A binder at this site on an archaeal Lrp/AsnC family transcriptional regulator faces a mixed chemical problem. The surface is mostly β-strand, with hydrophobic side chains to cover, charged residues alongside them, and backbone groups that need hydrogen-bond partners.

Target sequence: MVHAFILISVRSGIEKNVVSKIKDIHGVLAVHEIFGEWDIISEVDVDSITALDRFVSERLRIIEGVRMTSTLIVKK

The starting binder is a 116-residue nanobody: QVQLQESGGGLVQPGGSLRLSCAASGDISSSDFLGWYRQSPGKQRELVATILSSGNPFHVYSVKGRFTISRENAKNAWYLQMNSLKPEDTGVYYCHALDDDGDESWGQGTQVTVSS

In silico complex, binder last:
Amino acid sequence: MVHAFILISVRSGIEKNVVSKIKDIHGVLAVHEIFGEWDIISEVDVDSITALDRFVSERLRIIEGVRMTSTLIVKK
Amino acid sequence: QVQLQESGGGLVQPGGSLRLSCAASGDISSSDFLGWYRQSPGKQRELVATILSSGNPFHVYSVKGRFTISRENAKNAWYLQMNSLKPEDTGVYYCHALDDDGDESWGQGTQVTVSS
Repeated sequence: MVHAFILISVRSGIEKNVVSKIKDIHGVLAVHEIFGEWDIISEVDVDSITALDRFVSERLRIIEGVRMTSTLIVKK
Repeated sequence: QVQLQESGGGLVQPGGSLRLSCAASGDISSSDFLGWYRQSPGKQRELVATILSSGNPFHVYSVKGRFTISRENAKNAWYLQMNSLKPEDTGVYYCHALDDDGDESWGQGTQVTVSS
């Protein structure tokens, strides 16, 4: 299992919509709207580094209006 | 793995202020992620604020404009300034650190109670 935090930047005005789309995806432990340089933070548990990369590329970055992501991996 | 100790919790009236401190037993300058979480009665522990090694802070929307996280690497410490406190802010506050090797540490928690 890989535990990670993902910082997400989105187009202005769609933060709640993006949070809503993420929160029900398998492996998502928590998702919050934040303010500052980044707009959303998500905490996830997935099976592997490969699964984490697929989650970011196939589930997050395909959402309309997601601009950037940054991943912070927790060592267990 | 560093050991973390919170201080500064207590009982305050609505609208009051508290300053939480987290002291680490070792060097935190390489920590990618320093934060504060809270656990309200009957709920799961949730993120409140985090500050990156770059010095960039992030706060959850529910505390925007009221709480401010800061870090002081020279003292191996970081802080949560909590202003305009509300009853909903009541809970146990935990400090959290994640270093650049991915090692995670948690404090024991400090109680914050906002009640008239």

Numbering runs sequentially along each chain and follows no antibody scheme. At the outset, the binder's CDR1 lies against target F5, I41 and L72, CDR2 follows target I34 to W38, and CDR3 meets target V74 and K75. All structures and binding effects here come from computation rather than measurement. Each round alters the parent sequence, meaning the best design so far.

## Round 1: positions 32 and 33

Changing D to E at position 32 and F to Q at position 33, both in CDR1, gives a poorer predicted binder. Binder F33 covers target F5, I41 and L72, while D32 has no stable partner. The variant cannot be placed with confidence. Losing hydrophobic cover is a plausible cause, though neither substitution is tested alone.

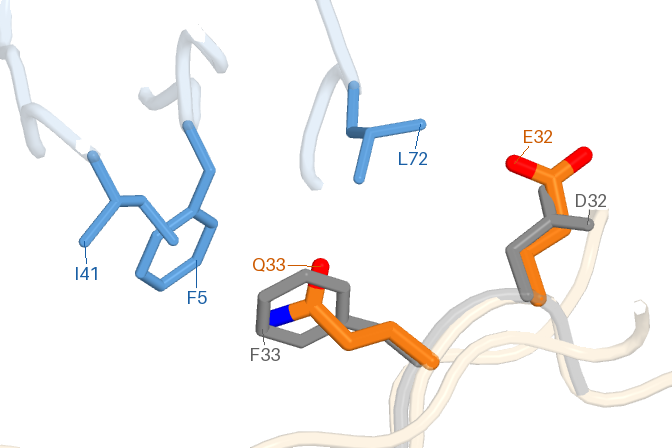
Positions 32 (D to E) and 33 (F to Q) are overlaid on the parent pose, with old side chains gray, new ones orange, and target F5, I41 and L72 blue. Each close-up shows one of several predicted models, with close polar atoms joined by dashes; the text follows the consensus of the predictions, so the two can differ.

## Round 2: position 102

With G to S at position 102, in CDR3, the design scores below the parent sequence. The glycine forms a backbone hydrogen bond with target K75, and the serine variant has no reliable pose. This pairing may need glycine's small size or conformational freedom.

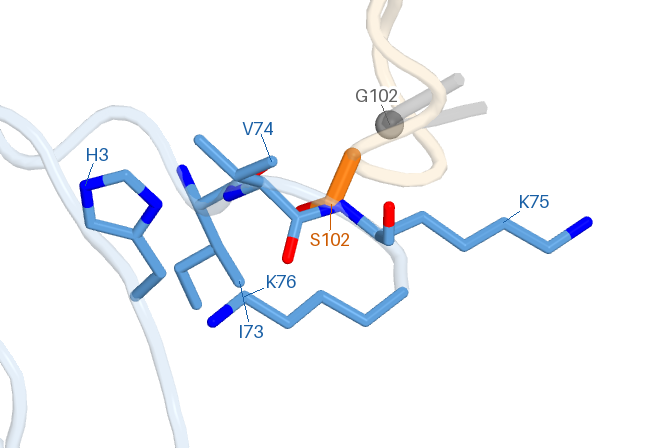
G to S at position 102 is overlaid on the parent pose near target I73, V74 and K75.

## Round 3: position 58

F to L at position 58, in CDR2, makes a far better predicted binder, which becomes the parent sequence. Both side chains touch target I34 and W38, but leucine meets G36 in place of E37. Elsewhere, binder D32 gains contact with target L72, and binder F33 with target L7. The smaller hydrophobe may fit this loop better and let CDR1 settle closer.

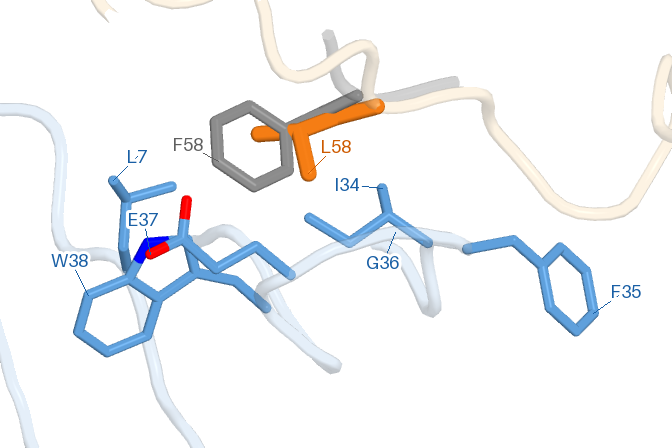
F to L at position 58 is shown with target I34, G36, E37 and W38.

## Round 4: position 33

Substituting F to M at position 33 scores above the parent sequence and is carried forward. Methionine keeps target F5 and L72 but gives up L7 and I41. Meanwhile, binder L52 reaches target L7, and binder S54 hydrogen-bonds to target E37. A flexible nonpolar chain may cover the patch while allowing CDR2 to engage.

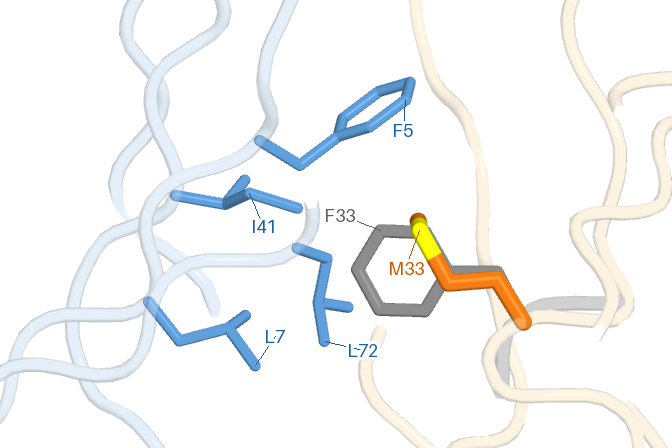
F to M at position 33 is shown with target F5, L7, I41 and L72.

## Round 5: position 101

D to E at position 101, in CDR3, scores about level with the parent sequence and is not kept. A backbone hydrogen bond to target K75 gives way to a glancing contact, suggesting that this bond contributes little.

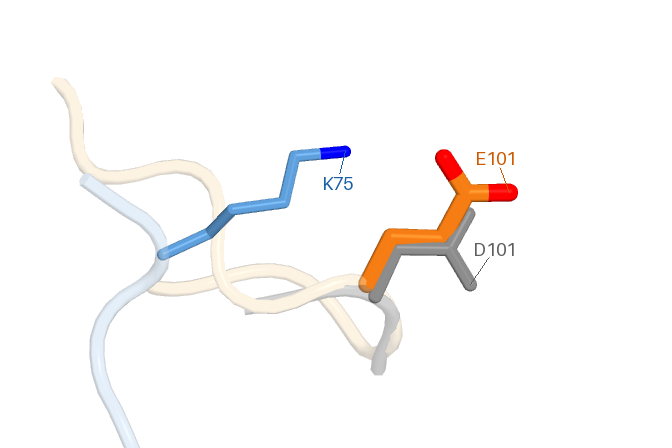
D to E at position 101 appears beside target K75.

## Round 6: position 54

S to L at position 54, in CDR2, yields a poorer predicted binder. Serine's hydrogen bond to target E37 disappears, leucine finds no lasting partner, and binder N56 stops resting against E37. A small polar group seems better suited to this acidic neighbor.

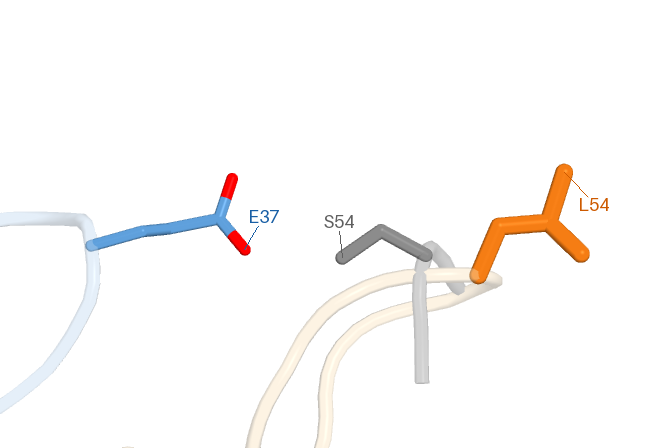
S to L at position 54 appears with target E37.

## Round 7: positions 32 and 98

Together, D to S at position 32 and L to R at position 98 score far below the parent sequence. Binder residue 32 loses touch with target L72. In CDR3, residue 98 leaves target F5 and V74, instead lying against L72 and hydrogen-bonding to the I73 backbone. Placing a charge on this nonpolar patch may be costly, but the two effects cannot be separated.

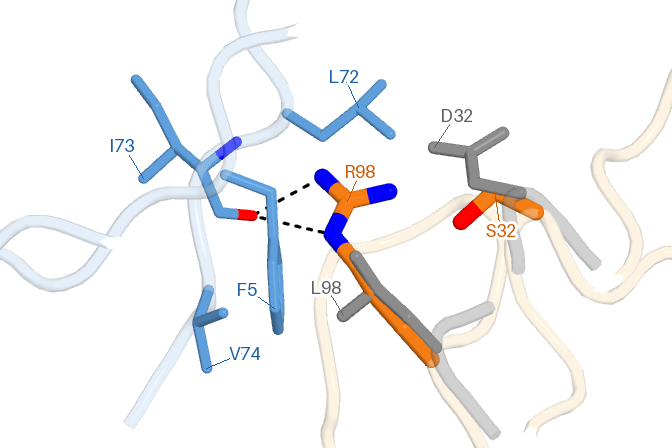
Positions 32 (D to S) and 98 (L to R) are shown with target F5, L72, I73 and V74.

## Round 8: positions 33 and 54

Combining M to F at position 33 with S to H at position 54 produces a far poorer predicted binder. Phenylalanine regains target I41, while histidine loses serine's bond to target E37. Binder Y61 loses its backbone hydrogen bond with target E33 and takes over from binder H59 in leaning on target F35. The pair appears to disturb the backbone pairing in and just beyond CDR2.

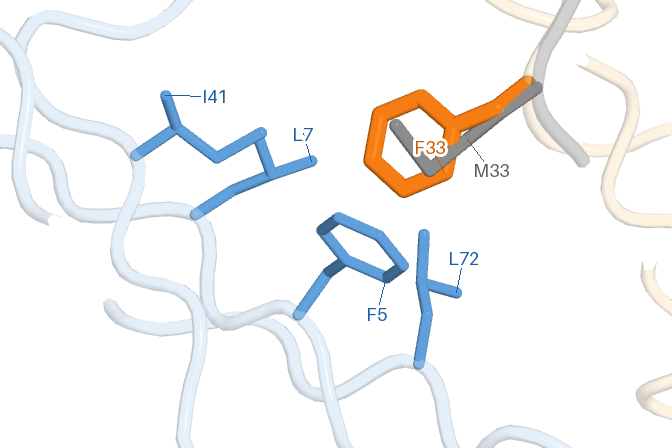
M to F at position 33 is drawn with target F5, L7, I41 and L72.

## Round 9: positions 31 and 32

S to F at position 31 and D to Q at position 32 give a better predicted binder, and both CDR1 substitutions enter the parent sequence. Residue 31 has no stable target contact before or after, and residue 32 now only grazes target L72. Binder H59 and L98 also lose their packing against target F35 and F5, respectively. These contacts do not explain the gain, and neither substitution can be credited alone.

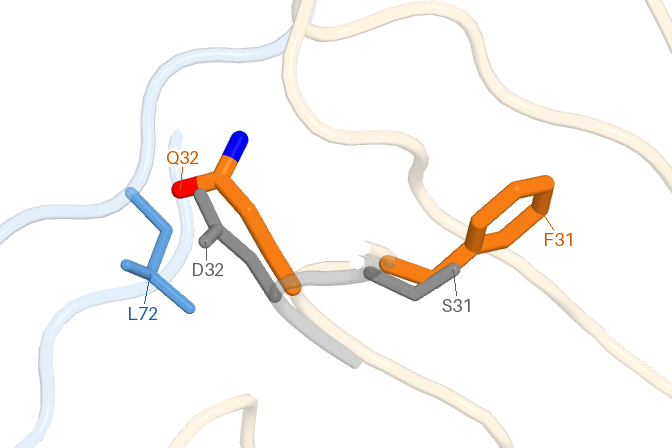
Positions 31 (S to F) and 32 (D to Q) are drawn with target L72.

## Round 10: positions 52 and 103

The variant with L to R at position 52 and D to G at position 103 scores below the parent sequence. Arginine in CDR2 still touches target L7, but glycine in CDR3 cannot keep aspartate's salt bridge to target K75. Either the lost ion pair or the new charge beside a hydrophobe could be responsible.

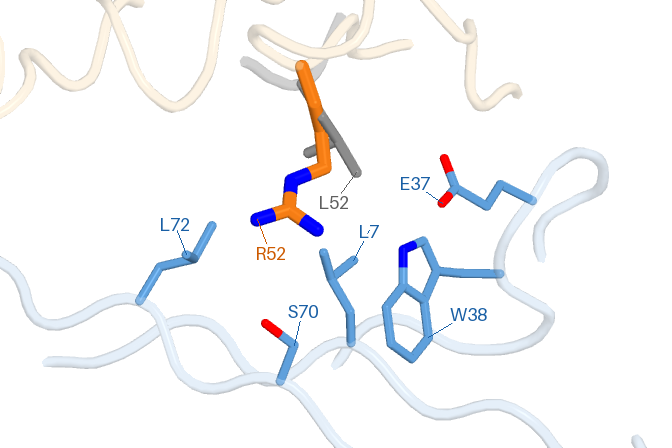
L to R at position 52 is shown with target L7, E37, W38 and L72.

## Round 11: position 33

M to Y at position 33 results in a far poorer predicted binder. Tyrosine retains target L72 but loses F5, and the backbone bond between binder Y61 and target E33 breaks. A rigid ring with a polar tip may fit badly enough to shift the wider interface.

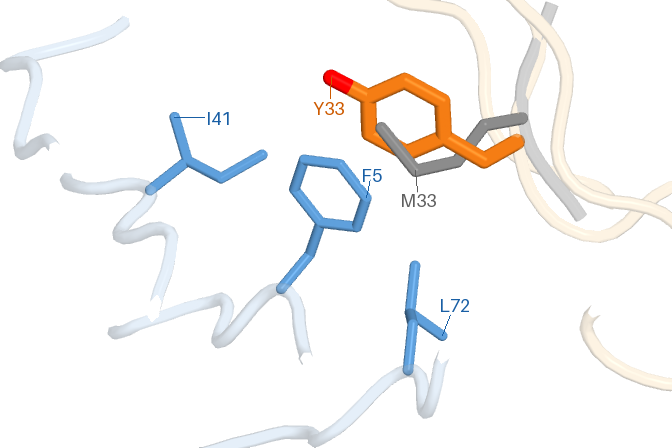
M to Y at position 33 appears with target F5, I41 and L72.

## Round 12: position 98

After L to F at position 98, the design scores far below the parent sequence. The ring keeps target V74 and adds L72 and I73, while binder H59 again rests on target F35. The added contacts do not account for the drop, though the larger ring may strain the fit.

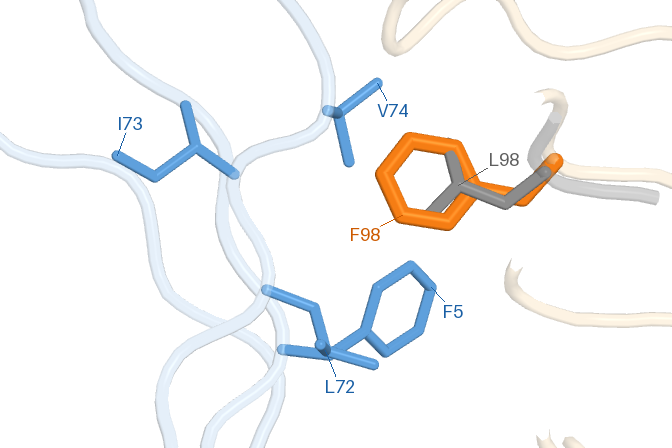
L to F at position 98 is shown with target F5, L72, I73 and V74.

## Round 13: position 100

D to S at position 100 leaves predicted binding about unchanged, so the parent sequence stays. Neither residue holds a contact with the target, which suggests that this CDR3 charge is dispensable.

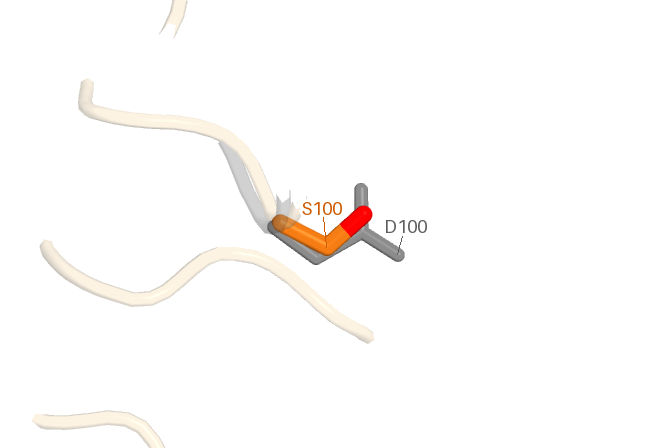
D to S at position 100 is shown, with no target residue near enough to draw.

## Round 14: positions 33 and 58

Pairing M to I at position 33 with L to I at position 58 makes a far poorer predicted binder. Residue 33 still touches target F5 and L72, and residue 58 keeps target I34 and W38, losing only G36. So small a contact change hardly explains the result. Isoleucine's β-branching may be awkward at either position or both.

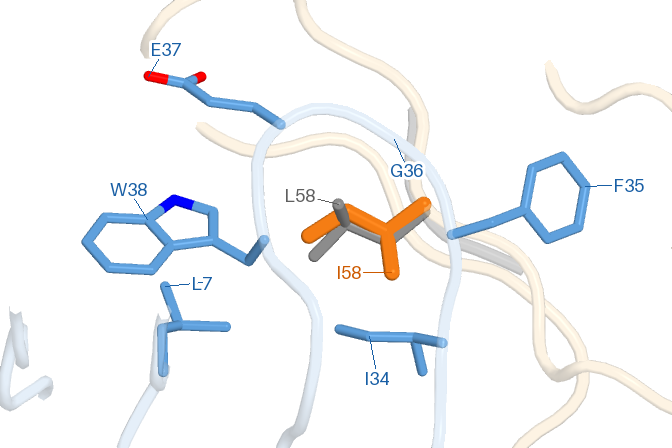
L to I at position 58 is drawn with target I34, G36 and W38.

## Round 15: position 98

L to Q at position 98 scores far below the parent sequence. Nonpolar contact with target V74 is exchanged for a hydrogen bond to the target's I73 backbone. Taken with the arginine and phenylalanine variants, this suggests that both leucine's hydrophobicity and its shape matter.

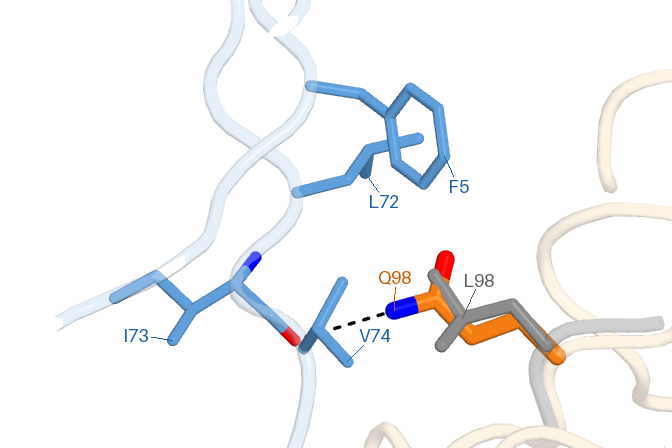
L to Q at position 98 appears with target F5, L72, I73 and V74.

## Round 16: position 53

S to G at position 53, in CDR2, roughly ties with the parent sequence and is not adopted. Neither residue engages the target steadily. Binder H59 regains packing against target F35 while binder L58 loses target G36 and W38, changes that may offset each other.

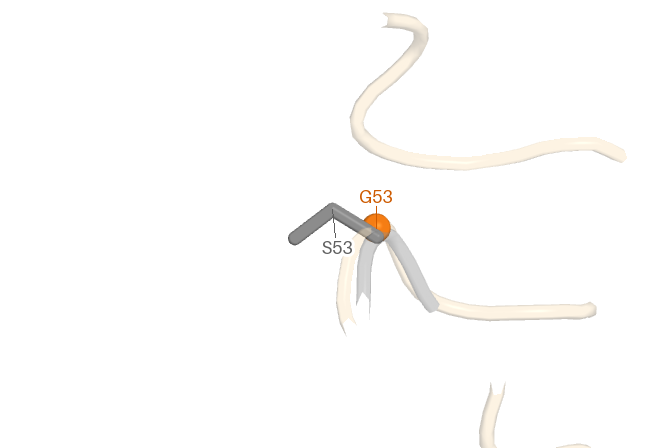
S to G at position 53 is shown, with no target residue close enough to include.

## The resulting design

The best design comes from round 9 and is a far better predicted binder than the start, with a confidently modelled interface. It carries S to F at position 31, D to Q at position 32, F to M at position 33 and F to L at position 58.

Final sequence: QVQLQESGGGLVQPGGSLRLSCAASGDISSFQMLGWYRQSPGKQRELVATILSSGNPLHVYSVKGRFTISRENAKNAWYLQMNSLKPEDTGVYYCHALDDDGDESWGQGTQVTVSS

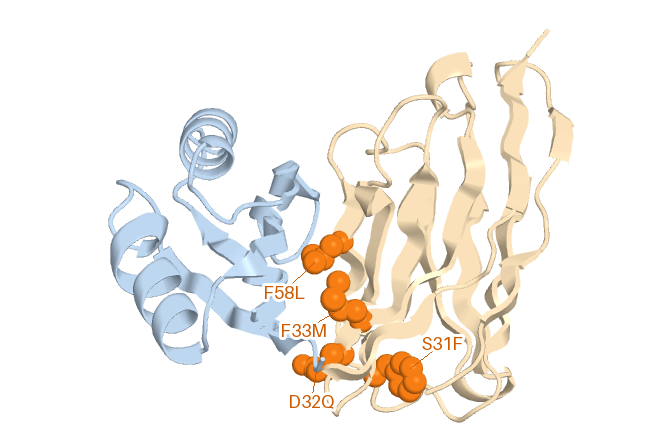
The final complex shows the target in pale blue and the binder in pale orange, with substituted side chains as orange spheres.

## What this target wants

The predictions favor medium-sized nonpolar side chains at three binder positions: methionine at 33 against target F5 and L72, leucine at 58 against target I34, G36 and W38, and leucine at 98 against target V74. The aromatic residues tried at these positions all score lower, even when they touch more of the target. Polar replacements at 98 and the isoleucine pair at 33 and 58 are also disfavored.

Around these side chains, the modelled interface rests on backbone hydrogen bonds from binder H59, Y61 and G102 to target F35, E33 and K75, respectively. The predictions favor keeping glycine at 102, and keeping binder L52 together with the salt bridge from binder D103 to target K75. They also prefer serine to leucine at 54, although binder N56 supplies the hydrogen bond to target E37 in the final model. Binder F31 and Q32 are favored as a pair for reasons the contacts leave open, while positions 53, 100 and 101 each tolerate the one substitution tried.